# Fitting an antibody Fv to eukaryotic translation initiation factor 1b

This site on eukaryotic translation initiation factor 1b posed a mixed chemical problem. Its helices and loops placed greasy side chains right beside lysines and glutamates, so a binder had to cover nonpolar surface while accommodating both signs of charge. All structures and binding effects here were model predictions, and experiments might disagree.

Target sequence: MSTIQNLQSFDPFADATKGDDLLPAGTEDYIHIRIQQRNGRKTLTTVQGIADDYDKKKLVKAFKKKFACNGTVIEHPEYGEVIQLQGDQRKNICQFLLEVGIVKEEQLKVHGF

Starting Fv: VH: QVQLVQSGAEVKKPGSSVKVSCKASGGTLRESKVSWVRQAPGQGLEWMGWILQIIDNANYAQKFQGRVIITADESSNTAYMELNSLKSEDTAVYYCAKMIAIRDYDSGEYLGPVLGIWGQGTMVTVSS VL: DIVLTQTPLSLPVSLGDQASISCRSSQSLVDSLGNTYLHWYLQKPGQSPKLLIYKASNRFSGVPDRFSGSGSGTDFTLKISRVEAEDLGVYFCSQDINHDSYTFGAGTKLELK

Predicted structure:
């Protein structure tokens, strides 16, 4: 997969009636980048699955500075530490992670395109 | 163009430590992985680890885990590799190498990362 | 761990000869998107390694077109169409399919007969 495709809409921030995660077995090996656009005007981007040996708080600090946005690390009951950024940062995050060598393109799954 | 200049040759006794520096000019090391690779006399190349300074993150080859410390100093644009508890088999030339992200000009595809920029090497000799 | 086996270990040539150097990997170096993570370096005597070929077949900037790389999966070849004196030295293949580490072949010394 040379680019991220919209194979299926995954929205982990959808209501509980879609609580079953459609992620196939072994998807924990991927970096998932999701957008949430809730009622109102707030857009959030989440980054899930970055390896534990990377410090997510320092990574968020770098993202906030480079993308001029707010951000934090949140604890998700199923996914562990998840990076949350204000705005639609999907393109910015993909470019950063690839350029600095944290991920390979095959490891990225971008949802909500 | 980024250039990497390493500290000079060192002679060390077994059990001691060495710290090799790698200073960049013509660009910053902050947003790039900087790897350390060594080469024993007459032998091949052996990767030791990298640092990615922008997130203050280092990763080490299992063989060197516990003996190597890789750091960087942004103000001096310099990366360091410290190898502890030296043994005679640690006699080698130690290189720093900067990762570059290559982009295909025609397609725009990211083709890196690769170890594209290397320092001149630092000979470390461990003998009694 | 992924082992790279280079053959031959020593390759005597005359200037103007075609040279061919093999690298075999213990595991596939091709990802699910078709990207190949096999690279070639030249180390001239007394010098640091210099990148020649990345991702099996792409020449790095400034590398003459007499150098070509080919192969996929586990078997890779570096060819020099007409050896010049400046091409003498040790050639290494390397791999980084697991994006946080590298391994290198033992090297092939290209030397005059």
């Amino acid at each position: 997969m040379s680019t991220i495709q919209n194979l299926q809409s995954f929205d982990p921030f959808a209501d509980a009636t879609k609580g079953d995660d459609l992620l196939p077995a072994g998807t924990e090996d991927y970096i998932h980048i999701r957008i949430q656009q809730r009622n109102g005007r707030k857009t959030l981007t989440t980054v899930q699955g970055i390896a534990d040996d990377y410090d997510k708080k320092k990574l968020v600090k770098a993202f906030k500075k480079k993308f001029a946005c707010n951000g934090t690390v949140i604890e998700h009951p199923e996914y562990g530490e998840v990076i949350q950024l204000q705005g639609d940062q999907r393109k910015n995050i993909c470019q950063f992670l690839l350029e600095v060598g944290i991920v390979k393109e095959e490891q990225l799954k971008v949802h909500g395109f | 163009q980024v250039q990497l200049v390493q500290s000079g040759a060192e002679v060390k006794k077994p059990g001691s430590s060495v710290k090799v520096s790698c200073k960049a000019s013509g660009g910053t090391l902050r947003e790039s992985k900087v790897s350390w690779v060594r080469q024993a006399p007459g032998q091949g190349l052996e990767w030791m680890g990298w640092i990615l300074q922008i997130i203050d993150n280092a990763n080490y080859a299992q063989k060197f885990q516990g003996r190597v410390i890789i750091t960087a100093d942004e103000s001096s644009n310099t990366a360091y590799m410290e190898l502890n508890s030296l043994k005679s088999e640690d006699t080698a030339v130690y290189y720093c190498a900067k990762m570059i992200a290559i982009r295909d000009y025609d397609s725009g595809e990211y083709l890196g990362p690769v170890l594209g920029i290397w320092g001149q090497g630092t000979m470390v000799t461990v003998s009694s | 761990d992924i082992v790279l086996t280079q053959t031959p270990l020593s390759l005597p040539v005359s200037l103007g000869d075609q040279a061919s150097i093999s690298c075999r990997s213990s595991q596939s170096l091709v990802d699910s998107l078709g990207n190949t993570y096999l690279h070639w370096y030249l180390q001239k005597p007394g010098q640091s390694p210099k990148l020649l070929i990345y991702k099996a077949s792409n020449r790095f900037s400034g590398v003459p077109d007499r150098f070509s790389g080919s192969g996929s999966g586990t078997d890779f070849t570096l060819k020099i169409s007409r050896v010049e004196a400046e091409d003498l030295g040790v050639y290494f293949c390397s791999q980084d399919i697991n994006h946080d580490s590298y391994t290198f072949g033992a090297g092939t010394k290209l030397e005059l007969k």

Numbering runs sequentially along each chain, without an antibody scheme. Binder residues are marked VH or VL, and unmarked residues are the target's. Each variant was built on, and compared with, the best design so far, called the parent.

## CDR-H1 and CDR-H2

VH p.Ile55Asp replaced a side chain that lay against Tyr54, Lys58 and Leu59. The resulting Fv was predicted to be a looser binder than the parent. It could not be placed reliably on the target. A carboxylate probably suited this largely nonpolar patch poorly, despite the nearby lysine.

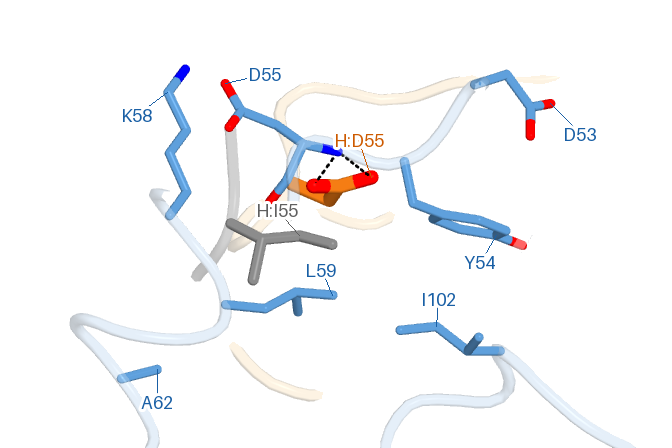
VH p.Ile55Asp near Tyr54, Lys58 and Leu59, with the old side chain gray, the new one orange and target residues blue. Here and below, any dashes link polar atoms that lie close in one sampled model; the text goes by what most predictions agree on, which may be fewer bonds.

VH p.Lys33Tyr + p.Asn57Lys changed a lysine that rested on Gly101 and hydrogen-bonded to its backbone, and an asparagine that touched Tyr54. Predicted binding came out weaker than the parent's. No dependable complex emerged, and the two edits could not be judged separately.

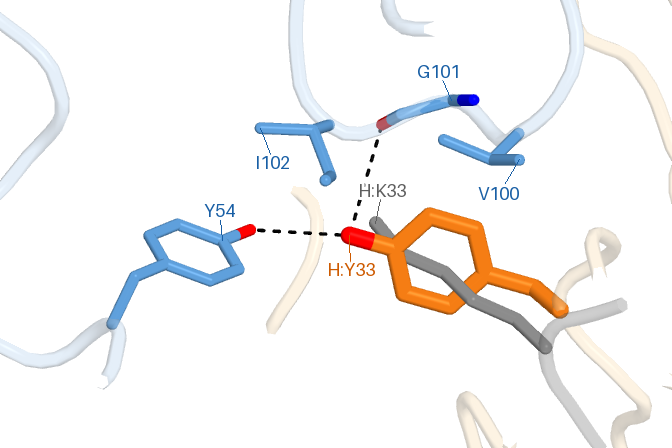
VH p.Lys33Tyr with Tyr54, Val100, Gly101 and Ile102.

VH p.Asn57Ala trimmed that same neighbour of Tyr54. It helped predicted binding greatly and became the parent. VH Ala57 still met the ring, while VH Ile55 gained Ile102 and VL Asn35 hydrogen-bonded to Glu105. VH Arg30 no longer sat by the like-charged Lys65, though VH Trp50 lost Tyr54 and VH Leu52 lost Ile102. A small nonpolar group may have let the whole Fv settle more comfortably.

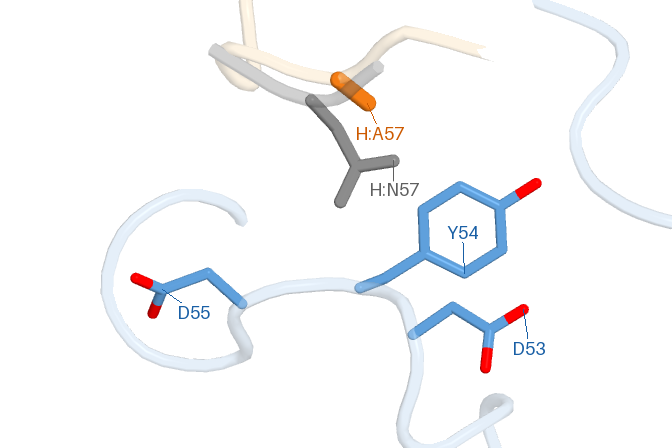
VH p.Asn57Ala beside Asp53, Tyr54 and Asp55.

VH p.Lys33Phe altered the lysine at Gly101, this time alone. The variant was predicted to underperform the parent badly, and its placement was uncertain. Phenylalanine cannot donate a side-chain hydrogen bond, and its rigid ring may have fitted poorly where a flexible chain had reached the backbone.

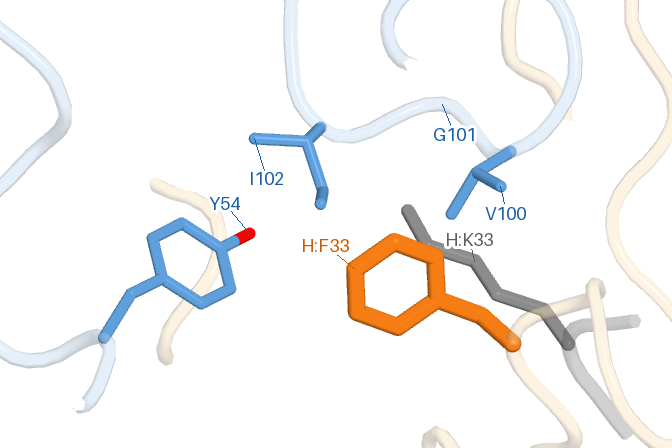
VH p.Lys33Phe facing Val100, Gly101 and Ile102.

VH p.Glu31Tyr replaced the salt-bridge partner of Lys66. Modelled recognition of the target was much poorer. The new ring leaned on Phe96, but VH Arg30 again lay close to Lys65. Aromatic contact apparently could not make up for losing an acid in this lysine-rich region.

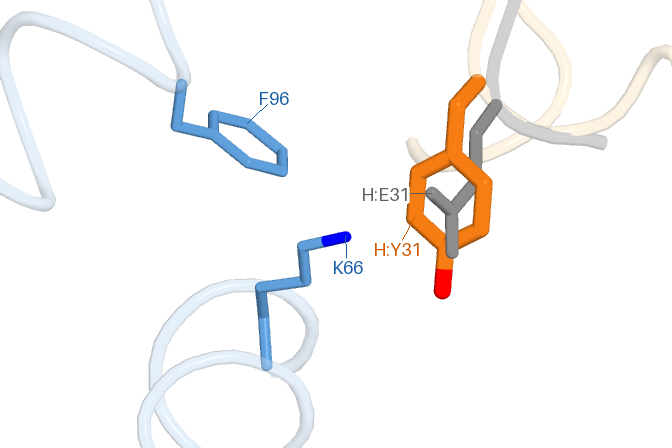
VH p.Glu31Tyr with Lys66 and Phe96.

VH p.Glu31Asp + p.Lys33Gln changed both the Lys66 partner and the donor to Gly101. The prediction put this variant far behind the parent, without a trustworthy binding geometry. Both replacements preserved some of the original chemistry but were shorter, so reach may have mattered at either position.

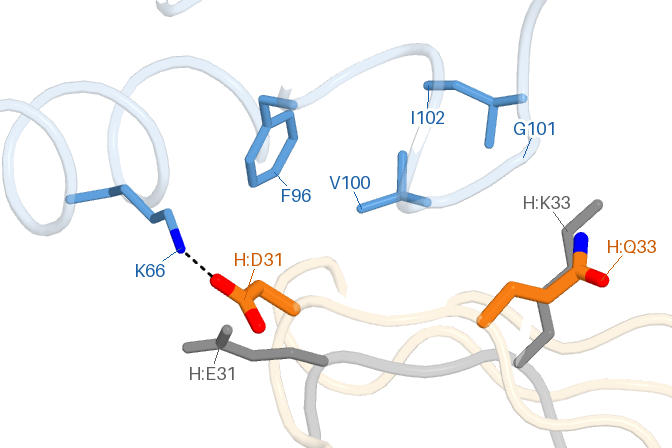
VH p.Glu31Asp + p.Lys33Gln with Lys66, Phe96, Val100 and Gly101.

## CDR-H3 and nearby loops

VH p.Pro113Ile + VL p.Asn98Thr replaced a proline that only grazed Leu98 and Gly101, and an asparagine with no lasting target contact. The result was a tighter predicted binder, and both edits were kept. VH Ile113 reached Glu99, while VL Thr98 stayed out of steady contact. VH Tyr110 gained Glu105 but lost a hydrogen bond to the Leu98 backbone, and VL His99 bonded to the Val103 backbone. The loops may have reseated, though neither edit could be credited alone.

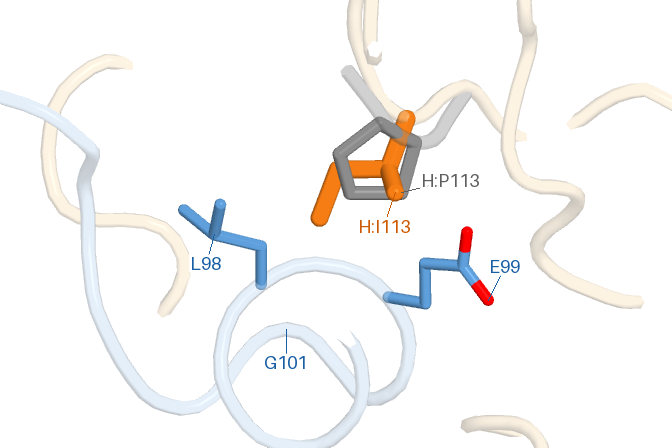
VH p.Pro113Ile near Leu98, Glu99 and Gly101.

VH p.Ala58Ile + p.Ala101Val enlarged two alanines, the first without steady target contact and the second against Glu99. Computed binding came out stronger, making this the new parent. VH Val101 still touched Glu99, and VH Ile58 found no regular partner. The contacts did not explain the gain, although branched side chains might have stiffened the loops.

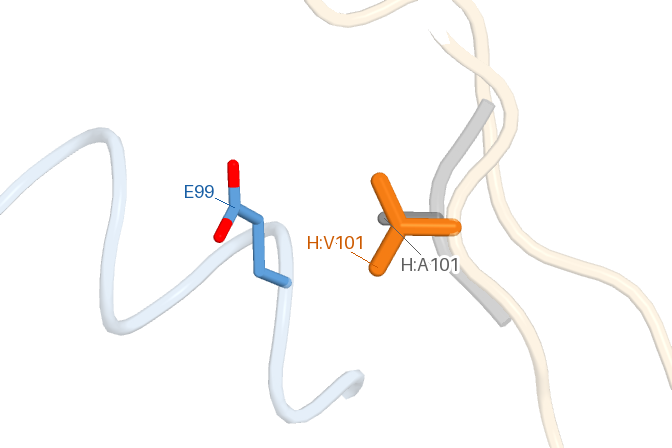
VH p.Ala101Val beside Glu99.

VH p.Leu111Thr + p.Ile113Thr changed a leucine with no consistent target contact and an isoleucine that, in this parent, only brushed Leu98, Glu99 and Gly101. The pair neither helped nor hurt predicted binding, so the parent stayed. Both threonines remained peripheral. VH Met99 picked up Val100 and Gly101, and VL His99 moved its hydrogen bond from the Val103 backbone to that of Ile102. Neither position seemed to need a large hydrophobe.

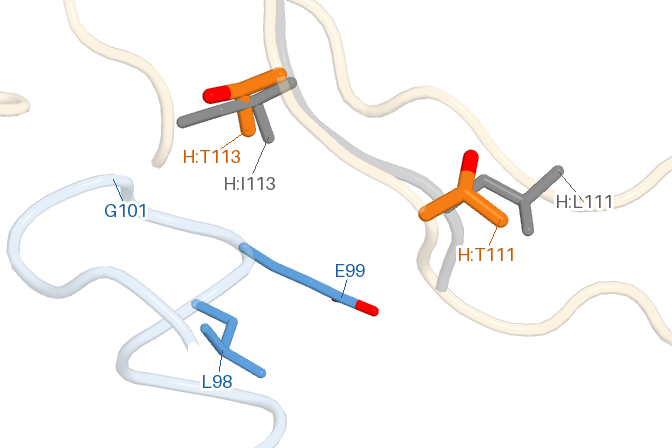
VH p.Leu111Thr + p.Ile113Thr with Leu98, Glu99 and Gly101.

## The VL loops

VL p.Asp100Phe replaced an acid that scarcely reached Tyr54. The variant was predicted to fall well short of the parent. The ring lay against Ala51, Asp53 and Tyr54, VH Lys33 bonded to Tyr54, and VH Met99 gained Val100 and Gly101. However, VH Lys33 no longer rested on Gly101, VH Ile54 left Ala62, and VL Asp31 left Glu106. The extra bulk plausibly shifted the Fv into a less favorable position.

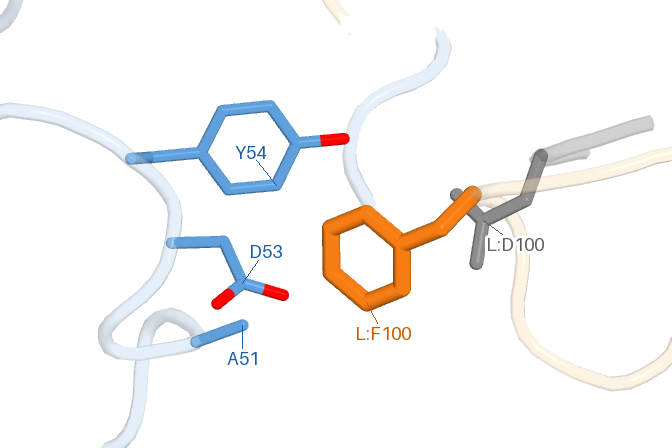
VL p.Asp100Phe with Ala51, Asp53 and Tyr54.

VL p.Thr36Asn changed a residue with no persistent target contact. Predicted recognition was intact but no better, and the edit was not kept. The asparagine also stayed clear of the target, as might be expected of a mild polar swap outside the interface.

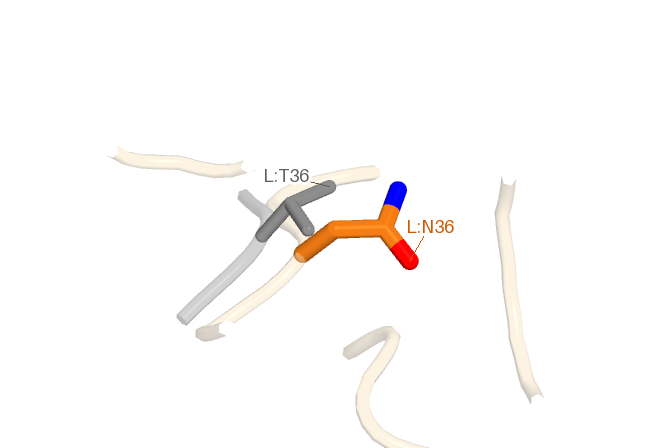
VL p.Thr36Asn, with no target residue close enough to draw.

VL p.Leu33Phe + p.Asp100Glu altered a leucine lying on Glu105 and Glu106, along with the acid at the edge of Tyr54. The variant was modelled level with the parent, which was retained. VL Phe33 met Glu28, Tyr30, Glu106 and Gln107, VL Glu100 hydrogen-bonded to Tyr54, and VL Asn35 bonded to Glu106. VL Asp31 gained a salt bridge to Lys104 but traded one acidic neighbour, Glu106, for another, Glu28. Contacts of VH Lys33 with Gly101 and VH Tyr110 with Glu99 weakened, so gains and losses may have cancelled.

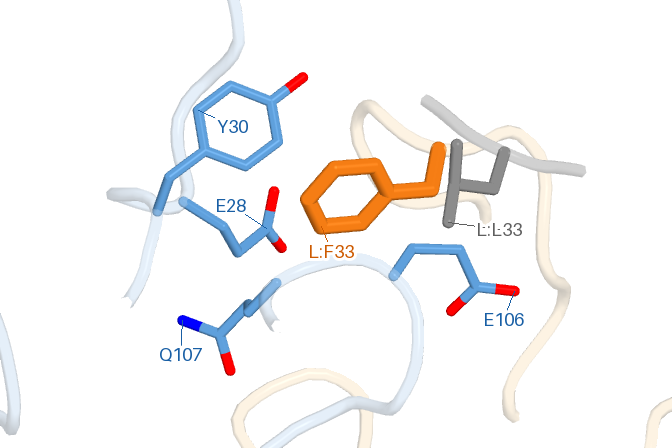
VL p.Leu33Phe with Glu28, Tyr30, Glu106 and Gln107, the old binder laid onto the new pose.

## Across the helices and the Gly101–Lys104 loop

VH p.Leu52Phe + p.Tyr110Phe changed a leucine on Val100 and a tyrosine spanning Leu98, Glu99 and Glu105. This Fv was predicted to bind much more loosely than the parent. VH Phe52 added Ile102, but VH Phe110 lost Glu105. The VH Glu31 salt bridge also disappeared, as did the contacts of VH Ile54 with Ala62 and VH Ile55 with Ile102. Crowding by the new ring or loss of the hydroxyl could have been responsible.

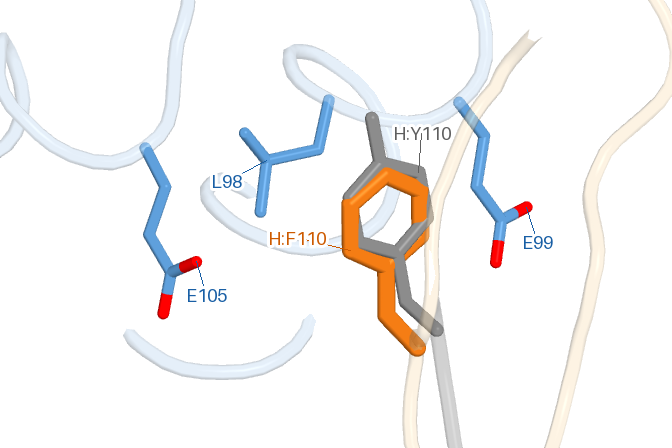
VH p.Tyr110Phe with Leu98, Glu99 and Glu105.

VH p.Glu31Arg + p.Ile113Lys put positive charges in place of the Lys66 partner and the isoleucine skimming Leu98, Glu99 and Gly101. Predicted binding came out far weaker, with no convincing docked arrangement. Repulsion from Lys65 and Lys66 was a likely contributor, though the effect of VH Lys113 was not isolated.

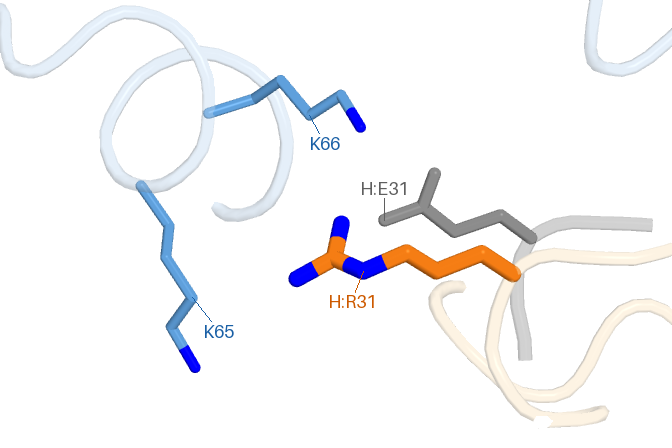
VH p.Glu31Arg near Lys65 and Lys66, the variant laid onto the parent's pose.

VL p.Ile97Leu + p.His99Pro replaced an isoleucine whose backbone bonded to Lys104, and a histidine that touched Lys104 and bonded to the Val103 backbone. These edits made no real difference to predicted binding and were not carried forward. VL Leu97 hardly reached Lys104, but VL Asp96 engaged it through a backbone hydrogen bond and a salt bridge. VL Pro99 nestled against Ile102, Val103 and Lys104. The new interactions apparently offset the lost bonds.

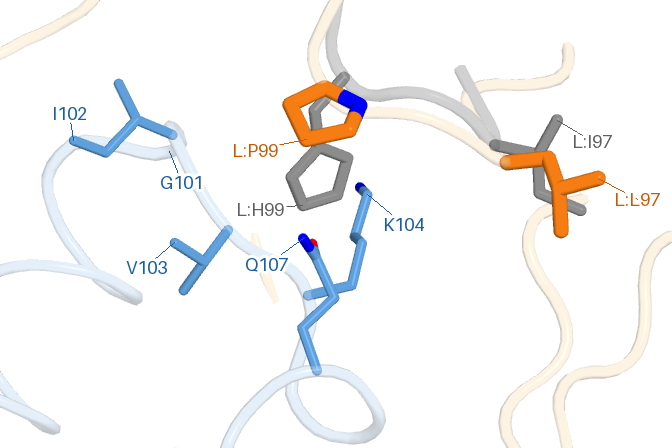
VL p.Ile97Leu + p.His99Pro along Ile102, Val103 and Lys104.

VH p.Glu31Arg + VL p.Ser32Leu changed the Lys66 partner and a serine that hydrogen-bonded to Glu106 through both backbone and side chain. The variant was predicted to trail the parent by a wide margin, and its position on the target was unresolved. Charge reversal and loss of the hydroxyl could each have contributed.

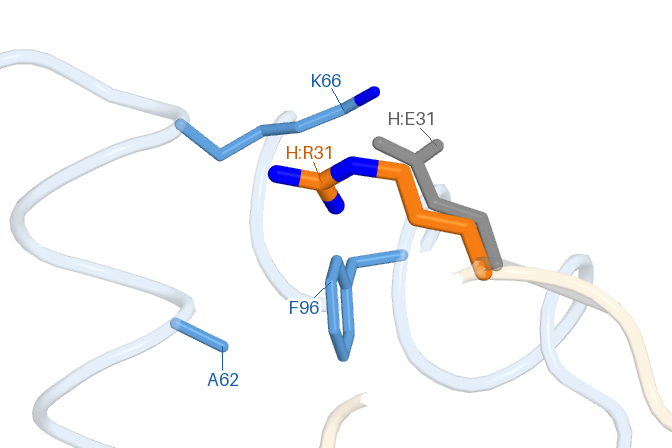
VH p.Glu31Arg near Ala62, Lys66 and Phe96, the variant laid onto the parent's pose.

## What the site wanted

The best design carried VH p.Asn57Ala + p.Ala58Ile + p.Ala101Val + p.Pro113Ile + VL p.Asn98Thr. It was predicted to bind far better than the starting Fv, with a confidently modelled interface.

Final Fv: VH: QVQLVQSGAEVKKPGSSVKVSCKASGGTLRESKVSWVRQAPGQGLEWMGWILQIIDAINYAQKFQGRVIITADESSNTAYMELNSLKSEDTAVYYCAKMIVIRDYDSGEYLGIVLGIWGQGTMVTVSS VL: DIVLTQTPLSLPVSLGDQASISCRSSQSLVDSLGNTYLHWYLQKPGQSPKLLIYKASNRFSGVPDRFSGSGSGTDFTLKISRVEAEDLGVYFCSQDITHDSYTFGAGTKLELK

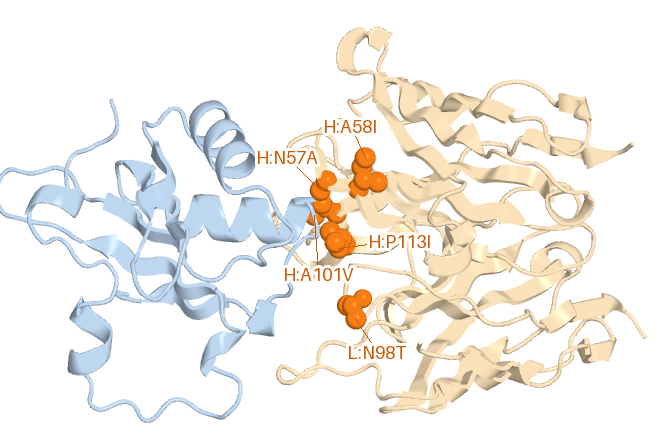
The final complex, with the target pale blue, the binder pale orange and side chains that differ from the start as orange spheres.

The predictions favored an aliphatic centre, with VH Leu52 on Val100, VH Ile54 on Ala62 and Phe96, VH Ile55 among Tyr54, Lys58, Leu59 and Ile102, and a small VH Ala57 against Tyr54. Around it they favored matched charges: VH Glu31 with Lys66, VH Asp56 with Lys58 and VH Arg103 with Glu99, although the last two binder residues were never varied. VH Lys33 supplied a long, flexible donor to the Gly101 backbone, and every variant replacing it or VH Glu31 fared worse.

VH Val101 and VH Tyr110 covered the Glu99 region, while polar VL Ser32 and VL Asn35 met Glu106 and Glu105. The VL loops tolerated several ways of holding Lys104. The predictions argued against an acid at VH position 55, rings at VH 33 or VL 100, and giving up the glutamate that faced Lys66, even when the replacement added contacts of its own.